# Substitutions at the Antibody Interface of a Bacterial C-Type Cytochrome

The surface that the binder covers is assembled from several separate stretches of the target, a c-type cytochrome from Alphaproteobacteria. An early loop rich in leucine and proline lies beside a run of alanines, two helical segments supply arginines, and a later loop adds polar groups and exposed backbone. Proteins of this family carry electrons by means of a covalently attached heme. The binder is an antibody Fv, a paired VH and VL. No binding experiment stands behind this account: the structures and the effects on affinity alike are computed by models.

Target sequence: MQKVILCVMAGLLGACDGSQSDNERTVLLPPTPAQIAFAEDAMPTNENLSEKYDRSCRACHSLVDAAAPLTGHSAAWKIRLDARDWEGLLASTRNGFNAMPINGYCNDCSDDDLNGLIEFMSGETKP

Starting Fv, VH and VL: VH: DVQLKQSGPGLVQPSQSLSITCTVSGFSLSTSVIHWVRQSPGKGLEWLGVITLFGNTQYNAAFISRLTISKDNSKSQVFFKMNSLQANDTGIYYCGRPYWIEAIEYWGQGTSVTVSS VL: DIQMTQTTSSLSASLGDRVTISCRASQDVGVFLNWYQQKPDGTVKLLIYYTSYLQSGVPSRFSGSGSGTDYSLTISNLEQEDIATYFCQQSWSTTWTFGGGTKLEIK

Predicted structure:
Amino acid sequence: MQKVILCVMAGLLGACDGSQSDNERTVLLPPTPAQIAFAEDAMPTNENLSEKYDRSCRACHSLVDAAAPLTGHSAAWKIRLDARDWEGLLASTRNGFNAMPINGYCNDCSDDDLNGLIEFMSGETKP
Amino acid sequence: DVQLKQSGPGLVQPSQSLSITCTVSGFSLSTSVIHWVRQSPGKGLEWLGVITLFGNTQYNAAFISRLTISKDNSKSQVFFKMNSLQANDTGIYYCGRPYWIEAIEYWGQGTSVTVSS
Amino acid sequence: DIQMTQTTSSLSASLGDRVTISCRASQDVGVFLNWYQQKPDGTVKLLIYYTSYLQSGVPSRFSGSGSGTDYSLTISNLEQEDIATYFCQQSWSTTWTFGGGTKLEIK
């Protein structure tokens, strides 16, 4: 029995070796069915953020068709973080951006709330 | 299969309104975003606006005074209306659907519009 | 608005050639640069997104590169079906803008 078999079966050959791709298994690809299913069901564990996510960000970021970076699709979020950094993402949320409305529909979210929501959706940590 | 089928008049008189219906299939309009783009001989491709899954719109500032985009999710239809057409509005008008990125992955077939007196 | 400039409006090349189409932005648009192909019958498809990623179903002879304000689309082995007009587009800002297009012809 080999762990390599699981890596081959999962299509993560380069990532399963643990030394693949100078860093990131964050190659930008369309969301996989597993990533789409994750985004549809994922919720923050914090109760305050869970309530706010459910009534705001989730409307778009849980749906692949909404042309927004999908919750848990790390590569898509990393593209935006590399381009605009954390402060830029927060500003885009506050001011609206493309199809994303002002405050991401969370008019009562504090900056701490938005930072936590961005951490949840992106899988990244605020610097 | 994802399809965006467009209908509407091909010839419009000056100062009249243009109405195009984009009928979608193979995906749900209630969870999707639809963009409108036109191509004109003088200006090439121009982004006109977008309607979100909630029915909110954003328009190119150059068109905001005469453009209305709306939809009916139950009919899978997006409606494009532009008022006060002039000769330089002659062109091909497209509806388009992004999927997971900020780009139009699926395009309607286009509606050729000629504005002449 | 961010202006996108394709200074070459028309380009002729031979089958098998390597062709490069240029696009310049009036400001830094980062990776938010896409390429579209419009066939003579008016059908449009996405070729390249985020500067260099190939859309599903697009032949590998297409590639994109660039950063900042200067971007290019390359076709490495020109085929008859590549007769089309090619547009760049930025999605950095809320108002998307397109280059003027480069019409590719086979001589």
């Amino acid at each position: 029995m080999q762990k390599v078999i699981l890596c081959v079966m999962a299509g993560l050959l380069g990532a399963c070796d643990g030394s693949q791709s100078d860093n990131e298994r964050t190659v930008l690809l369309p969301p996989t069915p597993a990533q789409i299913a994750f985004a549809e069901d994922a919720m923050p564990t914090n109760e305050n953020l869970s309530e706010k996510y459910d009534r705001s960000c989730r409307a778009c970021h849980s749906l692949v068709d909404a042309a927004a970076p999908l919750t848990g699709h790390s590569a898509a979020w990393k593209i935006r973080l590399d381009a605009r950094d954390w402060e830029g993402l927060l500003a885009s949320t506050r001011n609206g951006f493309n199809a994303m409305p002002i405050n991401g529909y969370c008019n009562d979210c504090s900056d701490d709330d938005l930072n936590g929501l961005i951490e949840f959706m992106s899988g990244e940590t605020k610097p | 299969d994802v399809q965006l089928k467009q209908s509407g008049p091909g010839l419009v008189q000056p100062s009249q309104s243009l109405s195009i219906t984009c009928t979608v299939s193979g995906f749900s309009l209630s969870t999707s975003v639809i963009h409108w783009v036109r191509q004109s001989p003088g200006k090439g491709l121009e982004w006109l606006g977008v309607i979100t899954l909630f029915g909110n719109t954003q328009y190119n500032a150059a068109f905001i005074s005469r453009l209305t985009i709306s939809k009916d999710n139950s009919k899978s239809q997006v409606f494009f209306k532009m008022n006060s057409l002039q000769a330089n509005d002659t062109g091909i008008y497209y509806c388009g659907r992004p999927y997971w990125i900020e780009a139009i992955e699926y395009w309607g077939q286009g509606t050729s519009v000629t504005v002449s007196s | 608005d961010i202006q996108m400039t394709q200074t070459t409006s028309s380009l002729s090349a031979s089958l098998g050639d390597r062709v490069t189409i240029s696009c310049r932005a009036s400001q830094d648009v980062g990776v938010f640069l896409n390429w579209y192909q419009q066939k003579p019958d008016g059908t449009v498809k996405l070729l390249i997104y985020y500067t260099s990623y190939l859309q599903s179903g697009v032949p590998s002879r297409f590639s994109g590169s660039g950063s900042g304000t200067d971007y290019s689309l390359t076709i490495s082995n020109l085929e008859q079906e590549d007769i089309a007009t090619y547009f760049c587009q930025q999605s950095w800002s809320t108002t998307w803008t397109f280059g003027g297009g480069t019409k590719l012809e086979i001589k």

Binder residues carry the prefix H: or L:, and residues without a prefix belong to the target. Numbering runs sequentially along each chain and follows no antibody numbering scheme.

In the starting model, CDR-H3 supplies much of the contact. H:Trp100 packs against Leu28, Leu29, Pro30, Pro31 and His73, while H:Arg97 and H:Glu102 form salt bridges with Asp65 and Arg80. CDR-H2 reaches Ala59, Cys60, Ala99 and Tyr105. The light chain adds L:Phe32 against Ala83, L:Tyr50 on Leu28 and Arg80, and L:Trp92 on Ala83 and Arg84. Each round below modifies the baseline, the best design so far.

## 1. L:F32E

The first round tests L:F32E in CDR-L1, and predicted affinity falls. In the baseline, L:Phe32 packs on Ala83. The glutamate gives up that contact for a salt bridge with Arg84, and L:Tyr49 and L:Tyr53 gain packing on Leu28 and Ile79. These gains do not compensate in the prediction, perhaps because a charged side chain replaces an aromatic one beside a nonpolar alanine. The baseline is unchanged.

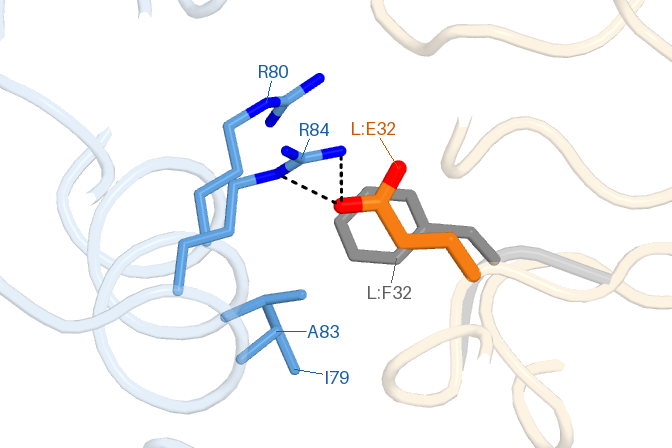
Close-up of L:F32E, with the old side chain in gray, the new one in orange, and the target's Ile79, Arg80, Ala83 and Arg84 in blue. Only one of the repeated predictions is pictured each time, with dashes for its possible hydrogen bonds; the description keeps to bonds found in a majority of the models.

## 2. H:S32R

The substitution H:S32R, in CDR-H1, is computed to be strongly unfavorable. H:Ser32 is a small residue that only grazes Asp65. An arginine might be expected to attract that aspartate, yet the model settles on no reliable placement for the altered complex, so there are no new contacts to interpret. The much greater size of arginine is a plausible cause. The starting design remains the baseline.

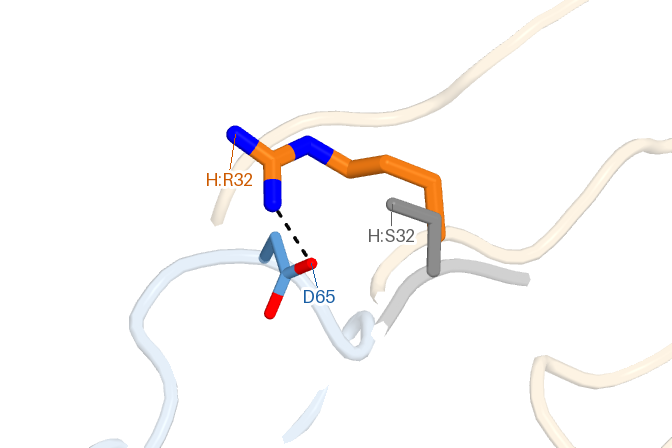
Close-up of H:S32R near the target's Asp65.

## 3. L:Y50H

With L:Y50H, in CDR-L2, the design is far less likely to bind, by the model. L:Tyr50 does two jobs in the baseline: its ring packs on Leu28, and it hydrogen-bonds to Arg80. Once histidine takes its place, the prediction again offers no dependable arrangement. Histidine has a smaller, more polar ring, which may serve the contact with leucine less well. Tyrosine stays.

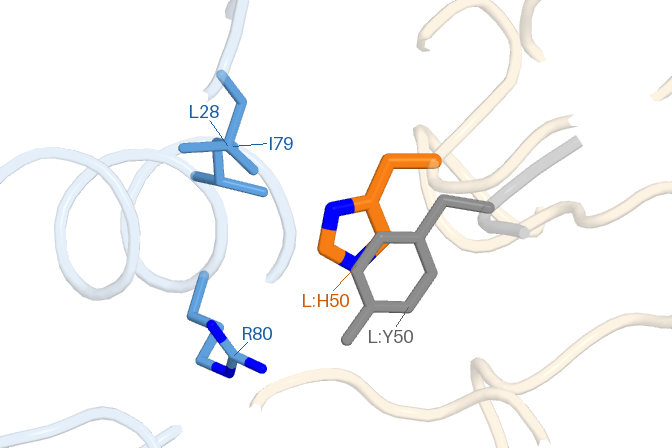
Close-up of L:Y50H with the target's Leu28, Ile79 and Arg80.

## 4. H:T52N/H:N56D

This round makes two CDR-H2 substitutions together, H:T52N/H:N56D, and the pair comes out ahead in the prediction. H:Thr52 packs on Ala99 before the change. H:Asn52 instead hydrogen-bonds to the backbone of Ala99 and to Tyr105. At the other position, the hydrogen bond to Tyr105 survives the exchange of asparagine for aspartate, and packing on the same tyrosine is added. H:Val33 also gains a contact with Ala99. The added polar contacts probably help, but the round cannot divide the credit between the two positions. Both substitutions enter the baseline.

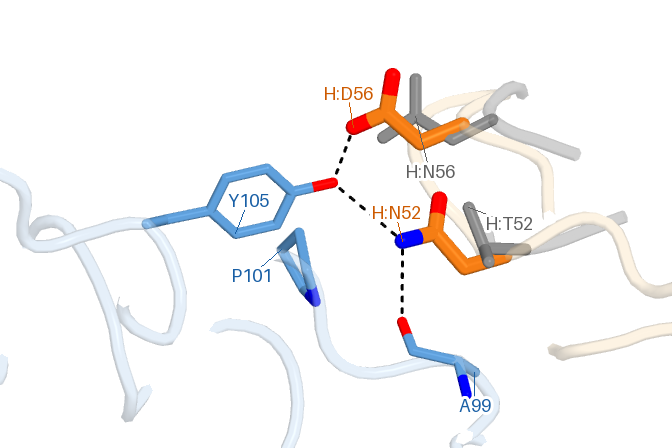
Close-up of H:T52N/H:N56D with the target's Ala99, Pro101 and Tyr105.

## 5. H:F54L

H:F54L, also in CDR-H2, outperforms the baseline in silico. H:Phe54 packs on Ala59 and Tyr105, whereas H:Leu54 keeps only the tyrosine. Elsewhere, H:Gln58 loses its hydrogen bond to the backbone of Asn98, and H:Val50 begins to pack on Ala99. This tally does not clearly account for the gain. It does suggest that an aromatic ring is not required here, and that a smaller nonpolar side chain can serve against Tyr105. Leucine is carried forward.

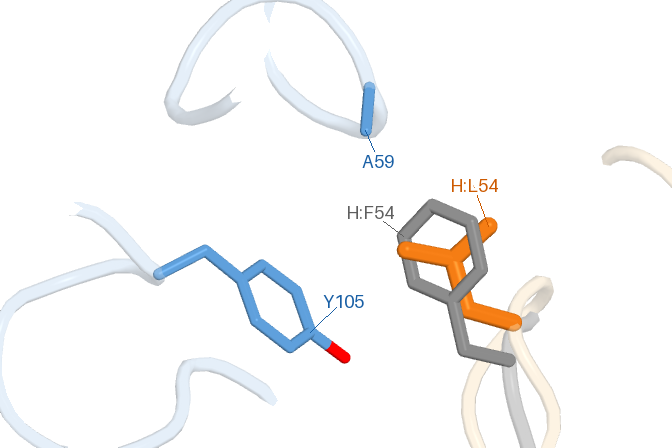
Close-up of H:F54L with the target's Ala59 and Tyr105.

## 6. H:P98K/L:Y53F

One substitution in CDR-H3 and one in CDR-L2 are combined as H:P98K/L:Y53F, and predicted affinity falls steeply. The contacts give little warning of this. H:Lys98 still packs on Ala67, as H:Pro98 does, and adds a hydrogen bond to that residue's backbone. L:Tyr53 has only a marginal contact with Thr26 in the baseline, while L:Phe53 packs on Leu28. The modelled interface therefore does not explain the loss, and nothing here shows which substitution is responsible. Neither is kept.

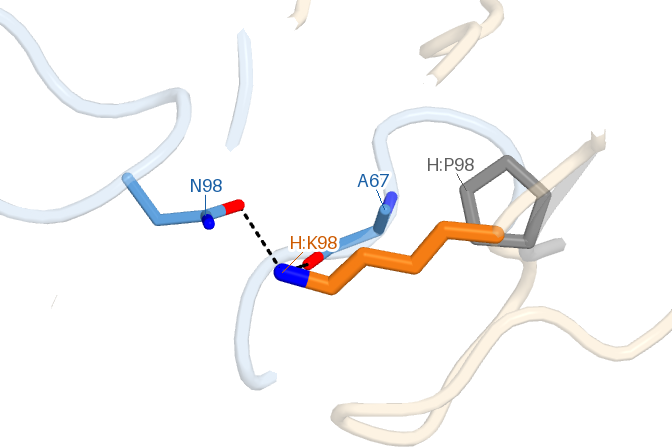
Close-up of H:P98K with the target's Ala67 and Asn98.

## 7. H:E102D

For H:E102D, in CDR-H3, the model computes essentially no change in affinity. H:Glu102 forms a salt bridge with Arg80, and the shorter aspartate forms one too. H:Gln58 also gains packing on Asn98, without a visible benefit. The likeliest reading is that negative charge matters more at this position than the exact length of the side chain. With no gain to justify a change, glutamate is retained.

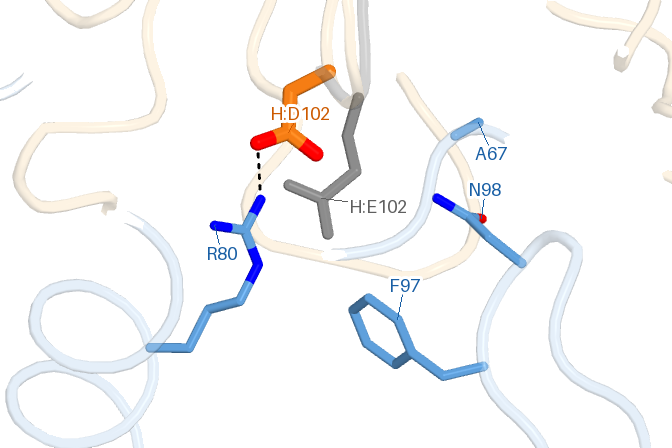
Close-up of H:E102D with the target's Ala67, Arg80, Phe97 and Asn98.

## 8. H:N52D/H:Q58N

The double substitution H:N52D/H:Q58N returns to CDR-H2 and falls far behind in the prediction. H:Asn52 holds hydrogen bonds to the backbone of Ala99 and to Tyr105; H:Asp52 has neither, and makes only slight contact with Ala99. Position H:58 touches Asn98 weakly both before and after. H:Val50 loses its packing on Ala99 and H:Asp56 its packing on Tyr105, while L:Tyr53 gains a hydrogen bond to the backbone of Thr26. The lost hydrogen bonds at H:52 are a likely contributor, although two residues change at once. The baseline keeps H:Asn52 and H:Gln58.

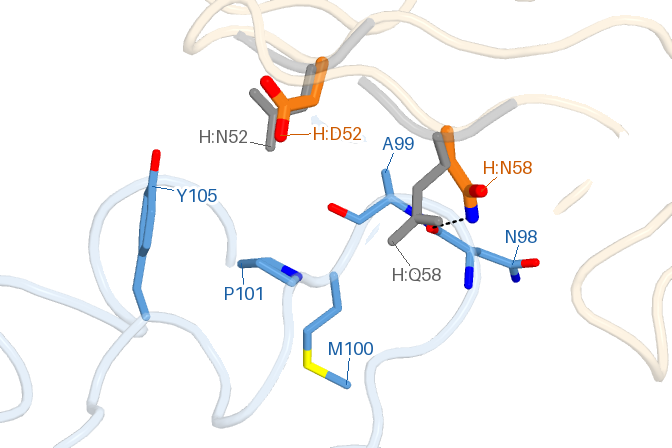
Close-up of H:N52D/H:Q58N with the target's Asn98, Ala99, Met100, Pro101 and Tyr105.

## 9. H:V33K

H:V33K, in CDR-H1, is computed to be unfavorable. H:Val33 packs on Ala66 and Ala99 in the baseline. The lysine hydrogen-bonds to the backbone of Ala67 and Asn98 instead, and L:Thr94 gains a hydrogen bond to Asn98. Against this, H:Val50 loses its contact with Ala99 and L:Phe32 its packing on Arg80. A long, charged side chain is probably a poor substitute for valine among alanines, even with new hydrogen bonds. Valine remains.

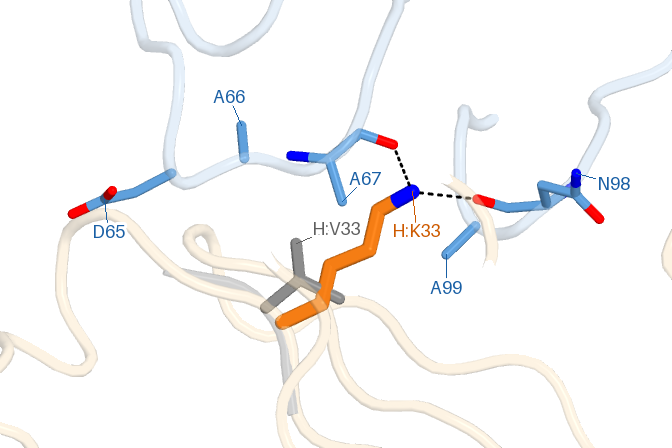
Close-up of H:V33K with the target's Asp65, Ala66, Ala67, Asn98 and Ala99.

## 10. L:W96Q

The next substitution, L:W96Q in CDR-L3, makes the design more likely to bind, by the model. L:Trp96 lies at the margin of the interface, just reaching Asn98, and L:Gln96 has no lasting contact with the target at all. The one recorded gain is elsewhere, where L:Tyr49 now packs on Leu28. The direct contacts do not explain the improvement, though they do indicate that little is lost by removing this tryptophan. Glutamine joins the baseline.

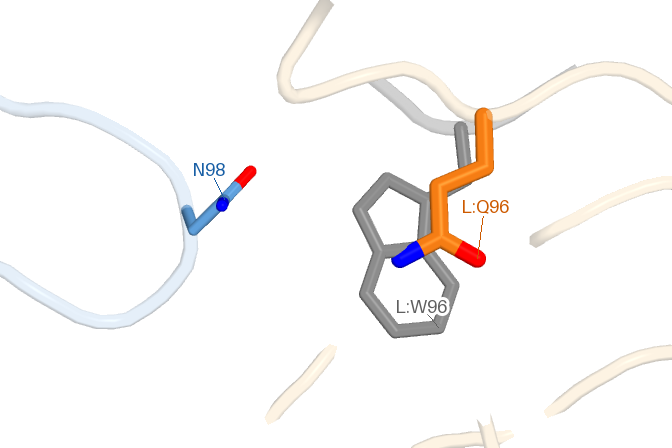
Close-up of L:W96Q with the target's Asn98.

## 11. H:Y99E

In CDR-H3, H:Y99E underperforms the baseline in silico. H:Tyr99 packs on Val64 and Asp65, and its backbone hydrogen-bonds with that of Ala67. The backbone pairing survives the substitution, but the packing does not, and the glutamate's negative charge now sits close to that of Asp65. Repulsion between like charges is a reasonable explanation. Packing by H:Val50 on Ala99, and by H:Trp100 and L:Tyr49 on Leu28, also disappears, while L:Tyr53 gains Leu29. Tyrosine is kept.

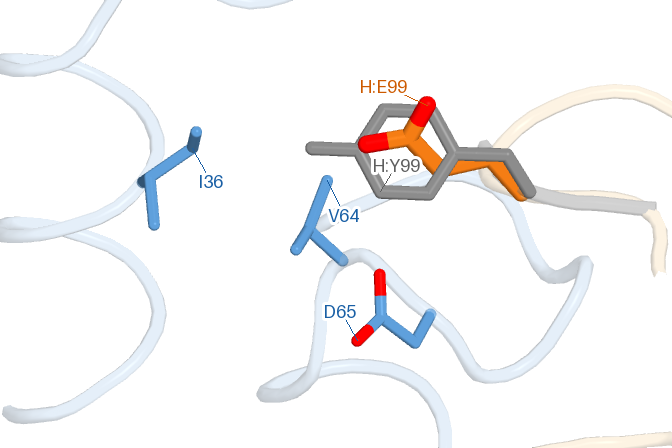
Close-up of H:Y99E with the target's Ile36, Val64 and Asp65.

## 12. L:F32Y

L:F32Y revisits the CDR-L1 position of the first round, and this time predicted affinity barely moves. L:Phe32 now packs on Ile79, Arg80 and Ala83. L:Tyr32 packs on Ala83 and Arg84 and hydrogen-bonds to Arg84, while L:Tyr53 picks up Ile79. Both side chains are aromatic, which may be why the exchange is tolerated where glutamate is not. Phenylalanine stays in the baseline.

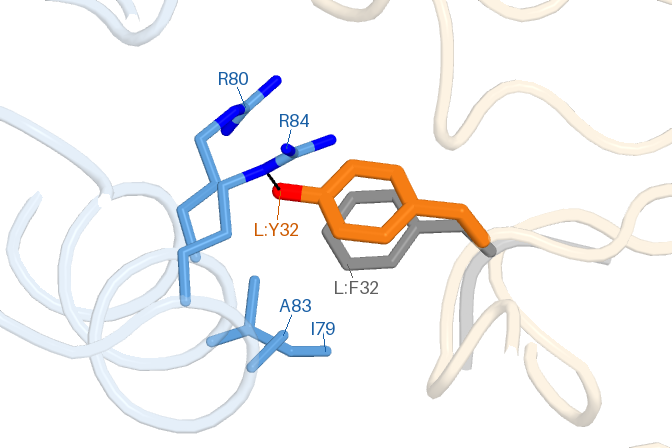
Close-up of L:F32Y with the target's Ile79, Arg80, Ala83 and Arg84.

## 13. H:Q58N

H:Q58N, in CDR-H2, is tested alone here and comes out level with the baseline in the prediction. H:Gln58 has only glancing contacts with Asn98, Met100 and Pro101; H:Asn58 forms a hydrogen bond to the backbone of Asn98. Both are neutral amides, so similar behavior is unsurprising. The result also bears on round 8, where the same substitution accompanies H:N52D. It points to H:N52D as the main source of that loss, with the caution that the baseline has since gained L:W96Q. Glutamine is retained.

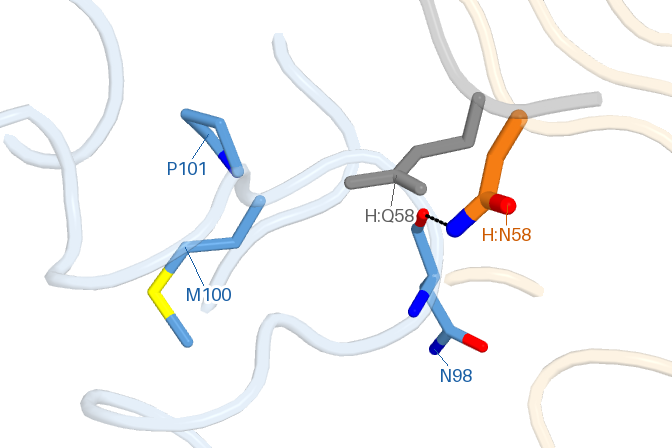
Close-up of H:Q58N with the target's Asn98, Met100 and Pro101.

## 14. L:S91G

Substituting L:S91G in CDR-L3 leaves the computed affinity about where it was. L:Ser91 comes near Phe97 without settling against it, and L:Gly91 has similarly faint contacts with Arg84 and Phe97. Since the serine side chain contributes so little, its removal plausibly costs little. The baseline does not change.

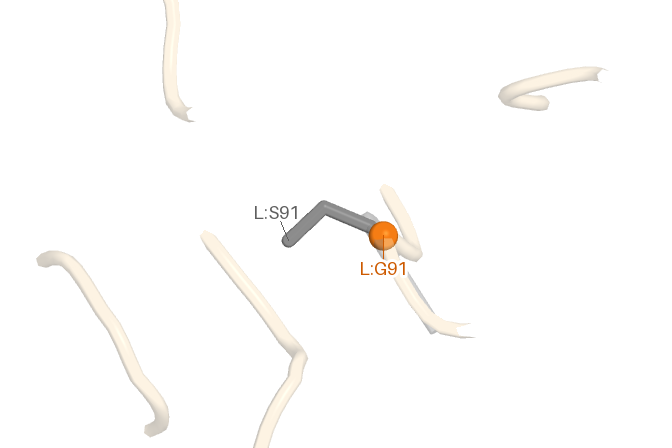
Close-up of L:S91G, where no target residue is close enough to be drawn.

## 15. H:I101L

H:I101L, in CDR-H3, is neither more nor less likely to bind, by the model. H:Ile101 makes marginal contact with Ala67 and Arg80, and H:Leu101 does the same while also brushing Leu28. H:Ser32 gains packing on Asp65. The two side chains are nonpolar and of equal size, which fits the flat result. Isoleucine stays.

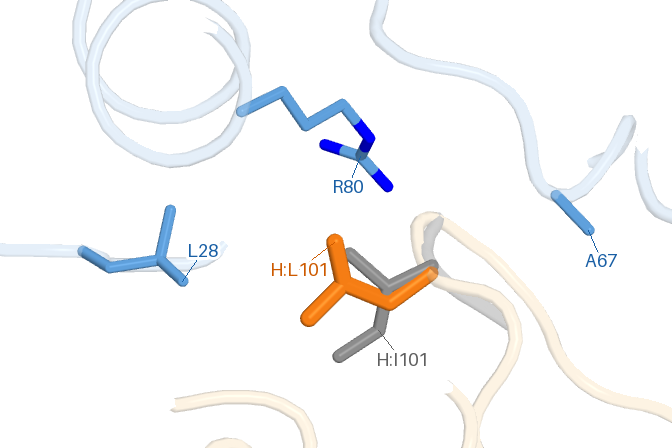
Close-up of H:I101L with the target's Leu28, Ala67 and Arg80.

## The resulting design

The best design overall is the baseline set in round 10, which combines H:T52N, H:N56D, H:F54L and L:W96Q. Its predicted affinity is far above that of the starting Fv, and its interface is modelled with confidence.

Final Fv, VH and VL: VH: DVQLKQSGPGLVQPSQSLSITCTVSGFSLSTSVIHWVRQSPGKGLEWLGVINLLGDTQYNAAFISRLTISKDNSKSQVFFKMNSLQANDTGIYYCGRPYWIEAIEYWGQGTSVTVSS VL: DIQMTQTTSSLSASLGDRVTISCRASQDVGVFLNWYQQKPDGTVKLLIYYTSYLQSGVPSRFSGSGSGTDYSLTISNLEQEDIATYFCQQSWSTTQTFGGGTKLEIK

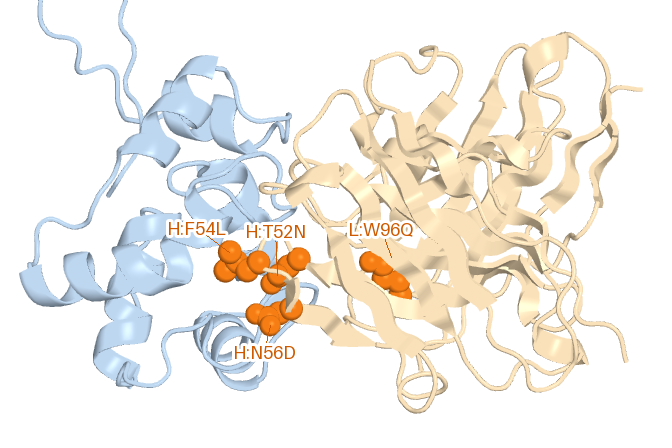
The whole final complex, with the target in pale blue, the binder in pale orange, and the side chains that differ from the start shown as orange spheres.

## What this target wants from a binder

The predictions favor a nonpolar and aromatic core framed by well-placed polar groups. H:Trp100 covers the Leu28 to Pro31 loop and His73, and H:Arg97 pairs with Asp65; neither is varied, so their importance is inferred from contacts alone. Near the same aspartate, H:99 favors tyrosine over glutamate, and H:32 favors a small serine over arginine. H:33 favors compact, nonpolar valine over lysine beside the alanines.

In CDR-H2, the predictions favor asparagine at H:52, hydrogen-bonded to Ala99 and Tyr105. Aspartate there is probably harmful, though it is tested only alongside H:Q58N. H:Asp56 belongs to a favorable pair, but its own share is unknown. Leucine is preferred to phenylalanine at H:54, and H:58 accepts glutamine or asparagine.

Around Arg80, H:102 works with either acidic residue, and L:50 favors tyrosine over histidine. L:32 calls for an aromatic side chain, with phenylalanine and tyrosine equivalent and glutamate worse. At the margin, L:96 favors glutamine over tryptophan for reasons the contacts leave open, while L:91 and H:101 tolerate the conservative changes tested. The combination H:P98K/L:Y53F is best avoided, although its fault cannot be assigned to either member.

Above all, a new hydrogen bond or salt bridge is not enough by itself. Glutamate at L:32 and lysine at H:33 both gain polar contacts, and both are predicted to weaken binding.